# Minibinder mutations against a phage protein

A valine on a strand of the target, a phage protein, sat at the centre of the binding site, where side chains from two helices of a 64-residue minibinder converged. No experimental data stand behind the structures or binding outcomes described here; all are computed predictions.

Target sequence, possibly one domain of the protein: MNKRKVTTSKEILHNLDYEAMSVTLDSSTIGKKVVPAGTVLAGVSESVFKDRKQKVKTVTNGEVSSENNICGILLTDVDLTNGDAAGSCVYRGTVNADKLAETTLAEGFTELATKLPHIVFIKGGK

Starting binder: DEIIAEMREMVAGFNEQFGTDFPPDEAIAAAMTAEGPDEIGEAEGADDPNLRRLIRILYDYLYS

Predicted starting complex, target first:
Amino acid sequence: MNKRKVTTSKEILHNLDYEAMSVTLDSSTIGKKVVPAGTVLAGVSESVFKDRKQKVKTVTNGEVSSENNICGILLTDVDLTNGDAAGSCVYRGTVNADKLAETTLAEGFTELATKLPHIVFIKGGK
Amino acid sequence: DEIIAEMREMVAGFNEQFGTDFPPDEAIAAAMTAEGPDEIGEAEGADDPNLRRLIRILYDYLYS
């Protein structure tokens, strides 16, 4: 795998004022692939904040409005090609909207912001 | 200049997201005069947690 195009840890963050939690990404729901930093995460069946054993899935821009279990933003790439893997889920912090994995979210993150009230999404920051 | 323009944009985006109306020039000035990240919460007029967070964002853009 070529590391030159993979985001580094904390590239999605504007500063070090953040909190993250360890989550397990569910390869059976997501698929066997690399999940890039800046991907929106949600509990598969329940909020991770209510059930700490809950695995997470990815959420695309079209799914944000209907998804009730959104918990945060993936901090670093996670490789699921060999099954489930742990990742860091930012649930509080300042995120550069241009670094979200899906371009349409970078352009229209208002709905996402209402579901992640502890994350500030900025544009214009370096 | 370009840095000030970027900070005004950050203030505008923050105000839009949180429904606030913080004056950009005052938030920027607070960020420019802070002596460190720990002193942002002690700046005069920064009792509002949203304003403190905005000033920290601007400070970290300038300093980090």
């Amino acid at each position: 795998m070529n590391k030159r195009k993979v985001t580094t840890s904390k590239e999605i963050l504007h500063n070090l004022d953040y909190e993250a939690m360890s989550v397990t990404l569910d390869s059976s729901t997501i698929g066997k692939k690399v999940v890039p930093a800046g991907t929106v995460l949600a509990g598969v069946s329940e909020s991770v904040f209510k059930d700490r054993k809950q695995k997470v899935k990815t959420v695309t821009n079209g799914e944000v409005s209907s998804e009730n279990n959104i918990c945060g933003i993936l901090l670093t790439d996670v490789d699921l090609t060999n099954g489930d893997a742990a990742g860091s889920c930012v649930y509080r912090g300042t995120v550069n909207a241009d670094k979200l994995a899906e371009t349409t979210l970078a352009e229209g993150f208002t709905e996402l912001a209402t579901k992640l009230p502890h994350i500030v999404f900025i544009k214009g920051g370096k | 200049d370009e840095i000030i323009a970027e900070m005004r944009e950050m203030v505008a985006g923050f105000n839009e997201q949180f429904g606030t109306d913080f004056p950009p020039d005052e938030a920027i000035a607070a960020a420019m005069t802070a002596e460190g990240p720990d002193e942002i919460g002690e700046a005069e007029g920064a009792d509002d947690p949203n304003l403190r967070r905005l000033i920290r964002i601007l400070y970290d853009y300038l300093y980090s």

In the starting binder's helix 1, Glu6 and Met10 lay against target Gly124 and Gly125 respectively, while Phe14 and Phe18 met the central valine, target Val120. Binder Gln17 touched target Ala113 and hydrogen-bonded to the backbone of target Ile119 and Phe121. From helix 4, binder Arg53 and Ile57 also reached Val120, binder Asp60 hydrogen-bonded to target Asn15, and binder Tyr61 rested on target His14 and Gly125.

Each step applied mutations to the current lead, meaning the best binder design up to that point.

Step 1. In a word, the prediction for Glu6Asp with Gly13Ser was "better". In helix 1, binder Gly13 had made no steady contact, whereas serine lay against target Lys123 and hydrogen-bonded to its backbone. The shorter Asp6 only grazed target Lys123 and Gly124. Binder Met10 traded target Gly125 for His14 and Ile122, and binder Glu9 picked up target Lys123. The new hydrogen bond was a plausible source of the gain, although neither mutation was tested alone. Both were carried forward.

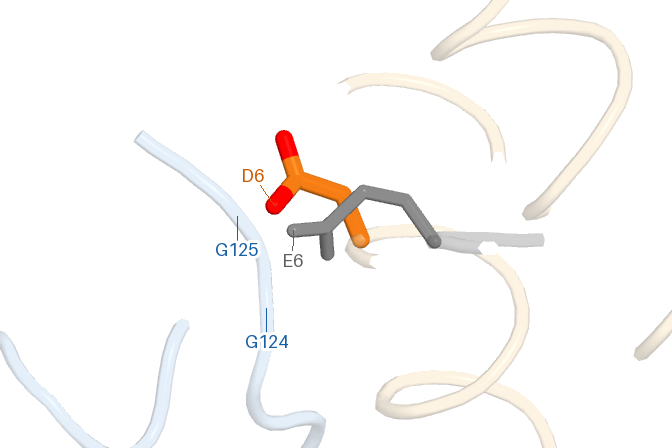
Glu6Asp beside target Gly124 and Gly125, with the old side chain in gray, the new one in orange and target residues in blue. These views use one predicted model apiece and draw its polar contacts as dashes; the discussion ignores those that don't recur across predictions.

Step 2. Asp6Leu and Glu9Lys were assessed together, and the computed verdict was a loss. In the current lead, both acidic residues faced the target's terminal loop at Lys123 and Gly124, but the variant could not be placed reliably on the target. Removing two negative charges and adding a positive one may have suited this lysine-bearing loop poorly. Neither mutation was kept.

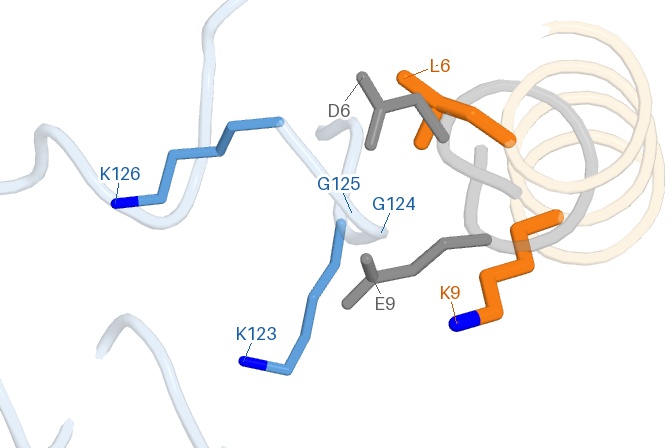
Asp6Leu and Glu9Lys with the target loop from Lys123 to Lys126.

Step 3. The Thr33Arg and Arg53Glu variant was predicted to bind more strongly. Binder Arg53 had touched target Val120 and hydrogen-bonded to the backbone of target Gly93 and His118, but it also sat near the positive target Arg92. Glutamate gave up those bonds and only brushed target Thr94 and Val120, so relief of charge repulsion may have outweighed the lost contacts. Position 33 in helix 2 made no steady contact before or after, though its contribution was not separated. The pair became the current lead, in which binder Glu9 lay near the like charge of target Asp98.

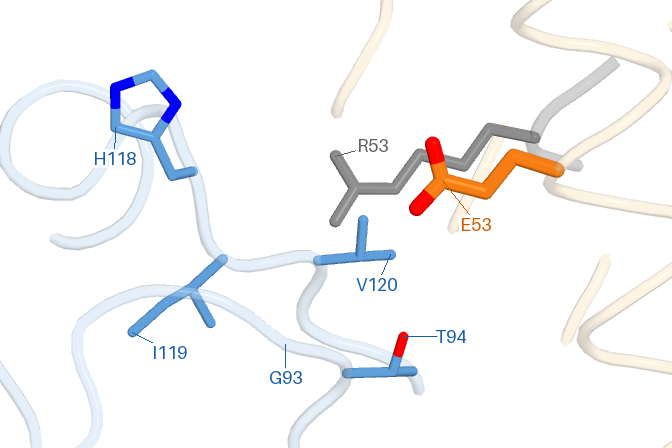
Arg53Glu with target Gly93, Thr94, His118 and Val120.

Step 4. Given Glu9Phe and Phe14Arg, the binder was expected to bind the target far worse. Binder Glu9 had rested on target Lys123 and Gly124, and binder Phe14 on target Val120. No dependable complex emerged for the variant. A charged arginine would be a poor partner for a nonpolar valine, but either mutation could have caused the drop, and both were discarded.

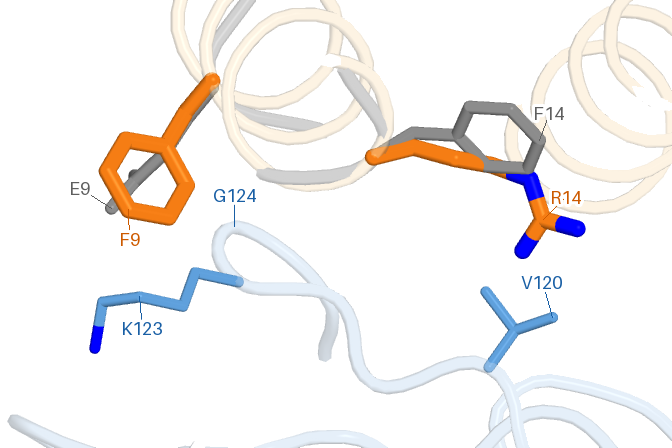
Glu9Phe and Phe14Arg, overlaid on the earlier pose, with target Val120, Lys123 and Gly124.

Step 5. The Asp6Ser and Glu9Tyr variant was modelled as a much weaker binder than the current lead. Ser6 kept only a light touch on target Gly124, while Tyr9 still lay against target Lys123 and Gly124, and binder Gln17 gained contact with target Phe121. These small changes did not explain so large a drop, though losing two acids near the target's lysines may have mattered. The lead was unchanged.

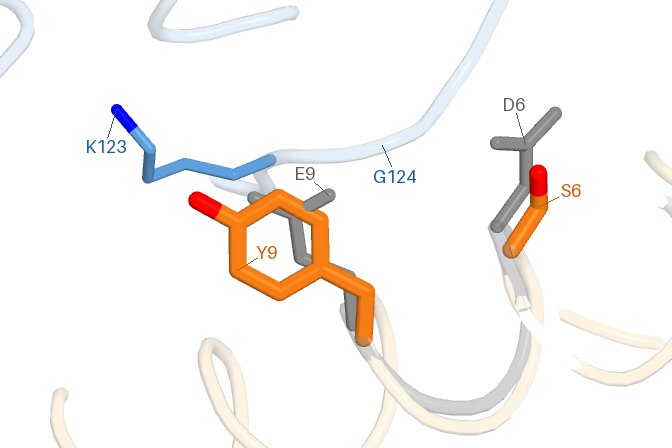
Asp6Ser and Glu9Tyr beside target Lys123 and Gly124.

Step 6. For Glu9Tyr with Met10Val, the prediction came down to "far worse". Binder Met10 had nestled against target His14, Ile122 and Gly124, sharing a backbone hydrogen bond with target Lys123, which binder Glu9 also touched. The variant's placement was uncertain. Valine has less reach than methionine and is less comfortable in a helix, but Glu9Tyr had also featured in the previous loss, so the cause remained open. Neither was retained.

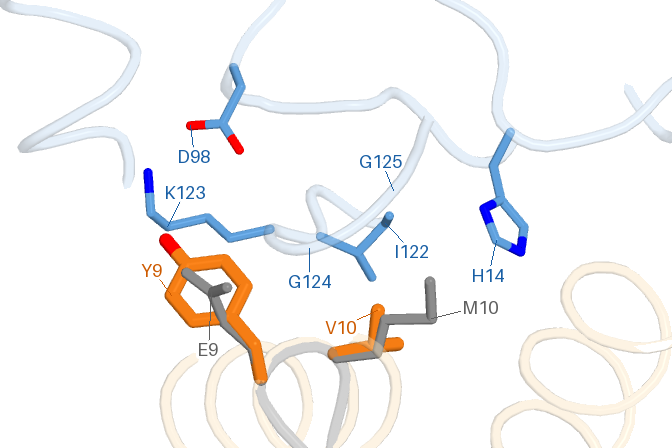
Glu9Tyr and Met10Val, overlaid on the earlier pose, with target His14, Asp98, Ile122 and Lys123.

Step 7. Gln17Phe was assessed alone, and the computed verdict was a large loss. The glutamine's amide had hydrogen-bonded to the backbone of target Ile119 and Phe121, and with phenylalanine there was no convincing bound arrangement. A bulky ring cannot supply those bonds, which suggested that this part of the target strand needed a polar partner. Gln17 stayed.

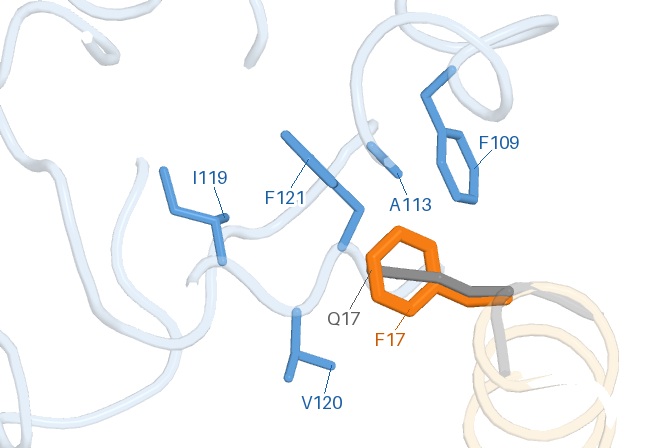
Gln17Phe, overlaid on the earlier pose, with target Ala113, Ile119 and Phe121.

Step 8. The Asp6Ser and Gln17Tyr variant was predicted to bind far less strongly. Binder Asp6 had touched target Gly124 and binder Gln17 had engaged the target strand, but the variant's contacts could not be assigned. Tyrosine can form hydrogen bonds, yet its hydroxyl sits beyond a rigid ring and probably could not stand in for the amide. Asp6Ser may have added to the loss, and both were dropped.

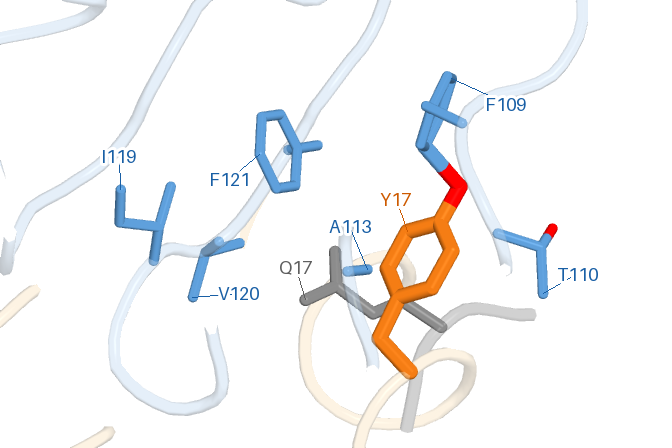
Gln17Tyr with target Phe109, Ala113, Ile119 and Phe121.

Step 9. Given Ala43Asp, the binder was expected to bind about as well as before. This helix 3 position had no steady target contact as alanine or as aspartate, consistent with an added charge making little difference there. The mutation was not adopted.

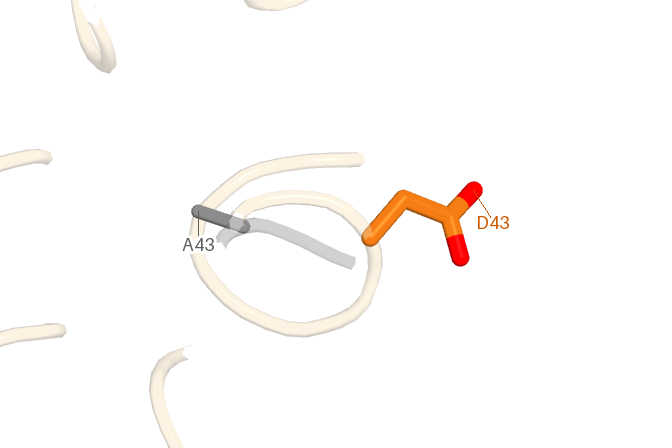
Ala43Asp, with no target residue close enough to be drawn.

Step 10. With Phe14Leu and Gln17Tyr, the design was modelled as a far weaker binder than the current lead. The pair replaced both the ring on target Val120 and the amide bonded to the flanking target Ile119 and Phe121, and no trustworthy pose resulted. This fitted the earlier losses at position 17, leaving the leucine's own effect unknown. The lead stood.

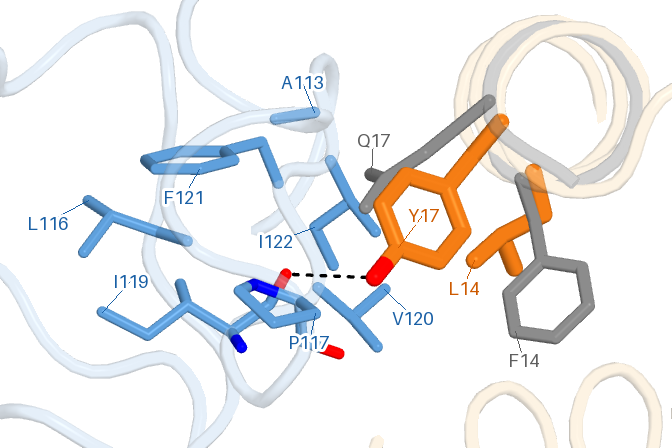
Phe14Leu and Gln17Tyr with target Ala113 and the strand from Ile119 to Ile122.

Step 11. Summed up in a word, Ser13Leu with Glu53Gln was predicted to be worse. Leu13 still touched target Lys123 but lost serine's hydrogen bond to its backbone, while Gln53 settled against target Val120. Binder Tyr61 and Tyr63 gained contacts with target Lys126 and Lys3 respectively. Meanwhile, binder Asp6 left target Gly124, and binder Glu9 moved away from target Lys123 and Asp98. A looser hold by helix 1 may have outweighed the additions, and the pair was set aside.

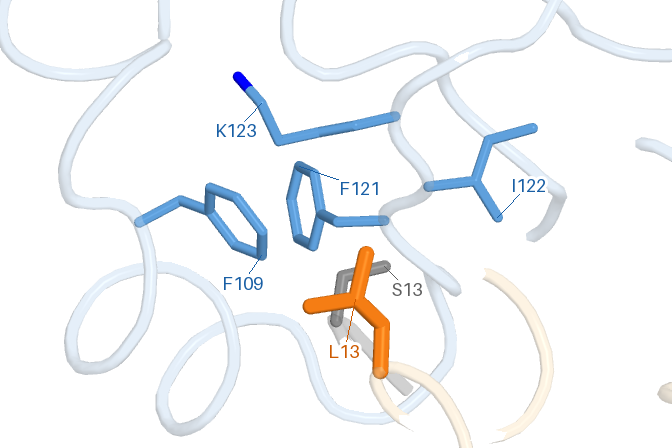
Ser13Leu with target Phe109, Phe121, Ile122 and Lys123.

Step 12. For Asp1Ser, the computed verdict was a gain. The binder's first residue had no steady target contact in either form, but binder Asp6 exchanged its contact with target Gly124 for a salt bridge to target Lys126. The benefit therefore seemed indirect, perhaps arising from a small adjustment at the start of helix 1. Ser1 joined the current lead.

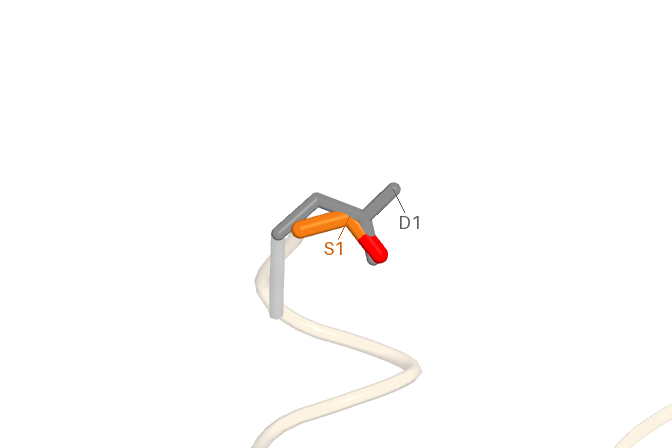
Asp1Ser, with no target residue near enough to be shown.

Step 13. The Phe14Leu and Phe18Met variant was predicted to bind much less strongly. Binder Phe14 had covered target Val120 and Ile122, whereas leucine scarcely reached Val120. Met18 kept that position's contact with Val120, but the binder shifted, losing the salt bridge from its Asp6 to target Lys126 and the contact from its Met10 to target Ile122. Hydrophobic character alone was apparently insufficient, and the rings' size and shape may have set the binder's position. Both phenylalanines stayed.

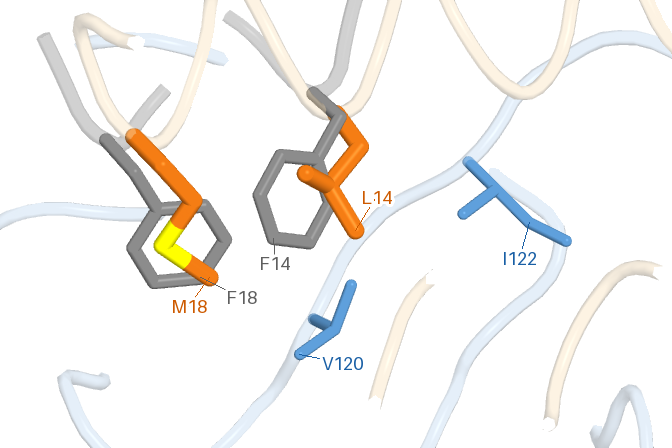
Phe14Leu and Phe18Met with target Val120 and Ile122.

Step 14. With Ile57Asn and Asp60Leu in helix 4, the binder was expected to bind far worse. Binder Ile57 had sat against target His14, Thr94 and Ile122, its backbone hydrogen-bonding to His14, while binder Asp60 had bonded to target Asn15. The variant could not be positioned with confidence. Making a packing residue polar and a hydrogen-bonding residue nonpolar could each have hurt, and neither change was kept.

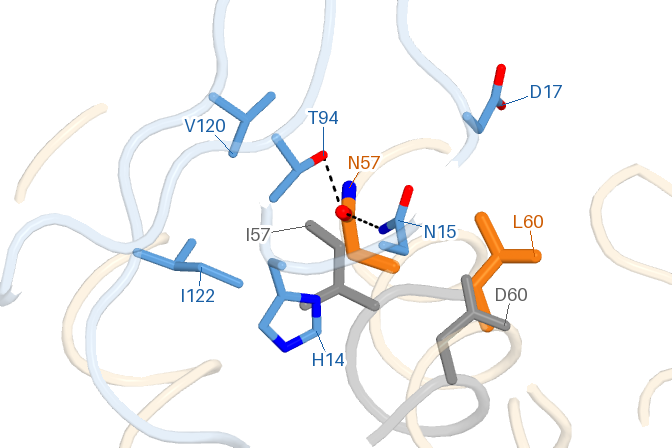
Ile57Asn and Asp60Leu with target His14, Asn15, Thr94 and Ile122.

Step 15. The Asp6Tyr and Glu9Trp variant was modelled as a much weaker binder than the current lead. Large aromatics replaced the acid paired with target Lys126 and the acid resting on target Lys123 and Gly124, and no clear binding mode remained. Any relief of repulsion from target Asp98 was presumably outweighed by the lost salt bridge or the added bulk. Both mutations were rejected.

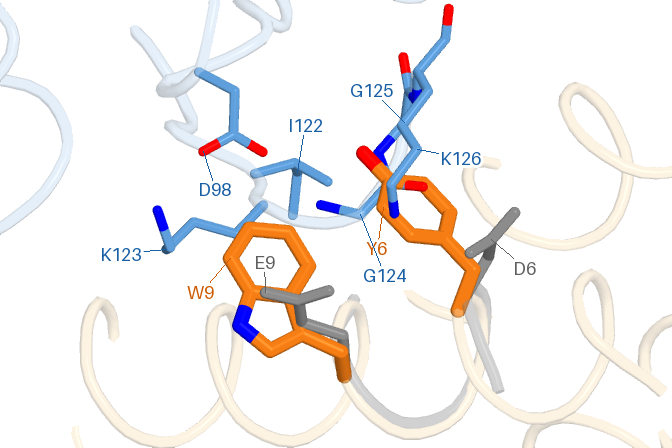
Asp6Tyr and Glu9Trp, overlaid on the earlier pose, with target Asp98, Lys123, Gly124 and Lys126.

Step 16. Put briefly, the prediction for Gln17Ser with Asp60Ala was "far worse". The original side chains had hydrogen-bonded to the target strand and to target Asn15 respectively, and the variant gave no reliable interface. Serine, although polar, was probably too short to replace glutamine, and alanine has no side-chain group for hydrogen bonding. Their effects were not separated, and the lead remained.

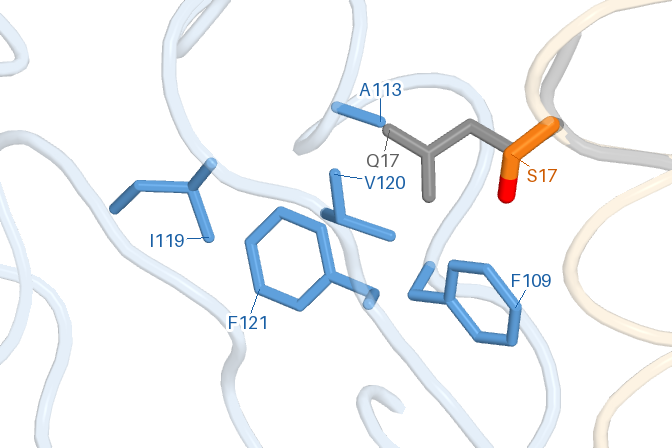
Gln17Ser, overlaid on the earlier pose, with target Ala113, Ile119 and Phe121.

Step 17. Ser13Ile and Ala27Pro were assessed together, and the computed verdict was a heavy loss. Binder Ser13 had fitted against target Phe109, Ile122 and Lys123 while bonding to the Lys123 backbone, whereas binder Ala27 had no steady contact. The variant's pose was unresolved. Isoleucine lacks the hydroxyl and may have crowded the site, but proline could equally have disrupted helix 2. Neither went forward.

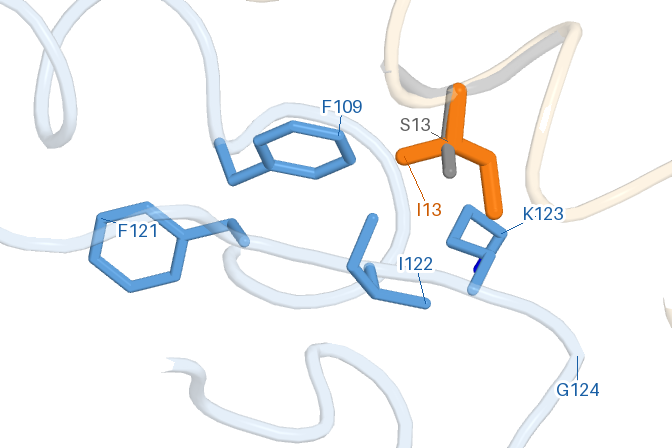
Ser13Ile, overlaid on the earlier pose, with target Phe109, Ile122 and Lys123.

Step 18. The Glu16Leu and Phe22Tyr variant was predicted to bind more strongly. In helix 1, binder Glu16 had only skimmed target Thr110, whereas leucine lay against both Phe109 and Thr110 on a target helix. Binder position 22, in a loop, made no steady contact either way. Extra nonpolar contact from leucine was the likelier explanation, though it was not isolated. Both mutations entered the current lead.

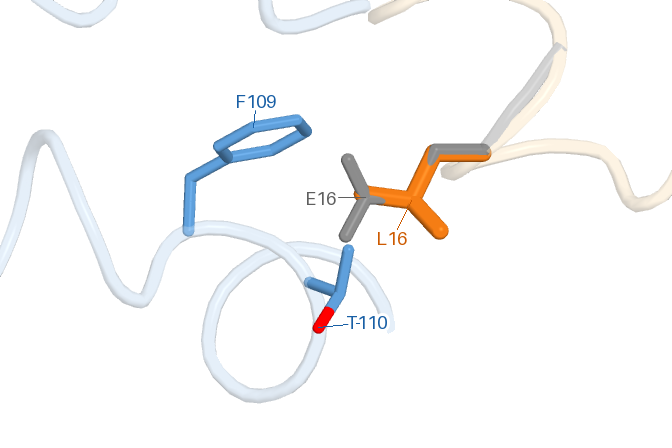
Glu16Leu with target Phe109 and Thr110.

Step 19. Given Glu9Leu and Phe18Leu, the binder was expected to bind the target much worse. Binder Glu9 had lain along target Lys123 and Gly124, and binder Phe18 against target Val120, but the variant's placement was too uncertain to interpret. Losing the acid beside the lysine, the ring on the valine, or both may have been responsible. The pair was discarded.

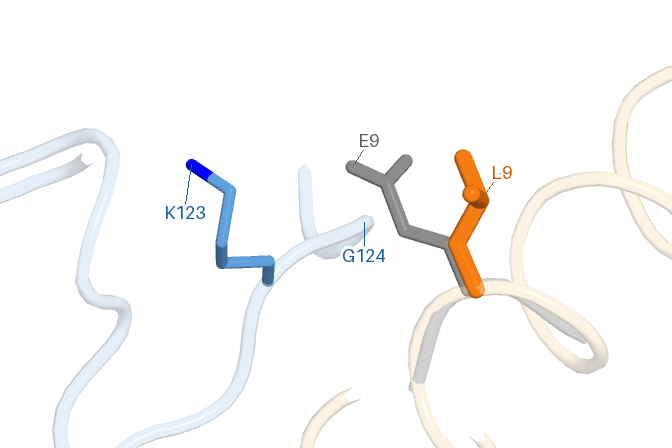
Glu9Leu, overlaid on the earlier pose, with target Lys123 and Gly124.

The best design overall came from step 18 and carried Asp1Ser, Glu6Asp, Gly13Ser, Glu16Leu, Phe22Tyr, Thr33Arg and Arg53Glu. It was predicted to bind far better than the starting design, and its interface was modelled with confidence.

Final binder: SEIIADMREMVASFNLQFGTDYPPDEAIAAAMRAEGPDEIGEAEGADDPNLRELIRILYDYLYS

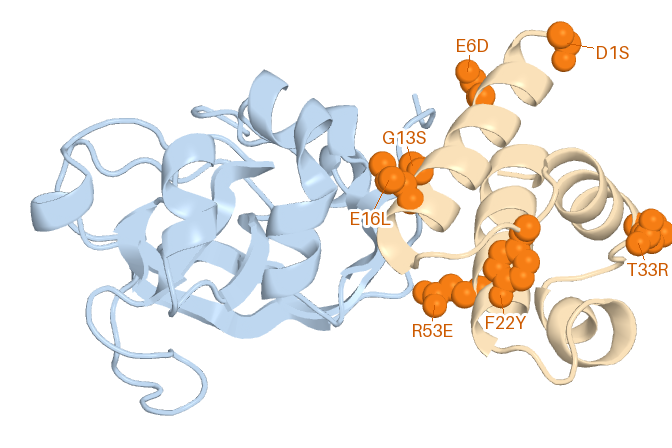
The whole final complex, with the target in pale blue, the binder in pale orange and side chains that differ from the start as orange spheres.

The predictions favored a binder whose helix 1 both covered the target strand's nonpolar side chains and hydrogen-bonded to the target backbone. Binder Phe14 and Phe18 supplied aromatic rings on target Val120, binder Met10 reached target His14 and Ile122, and binder Leu16 extended the nonpolar contact to target Phe109. The backbone was served by a small hydroxyl residue at binder position 13 and by glutamine at 17, the only interface position tested by a single mutation. Acids at binder positions 6 and 9 were favored beside target Lys126 and Lys123. On helix 4, the preferred design kept nonpolar Ile57 and aromatic Tyr61 on target His14, with Asp60 bonded to target Asn15.

The predictions argued against replacing binder Gln17, giving up the rings at 14 and 18, putting bulky nonpolar residues at 13, removing the acids at 6 and 9, or reversing the polarity of 57 and 60. They also leaned against a positive charge at binder position 53, near target Arg92. Most of these preferences came from paired mutations, so each position's share remained an inference.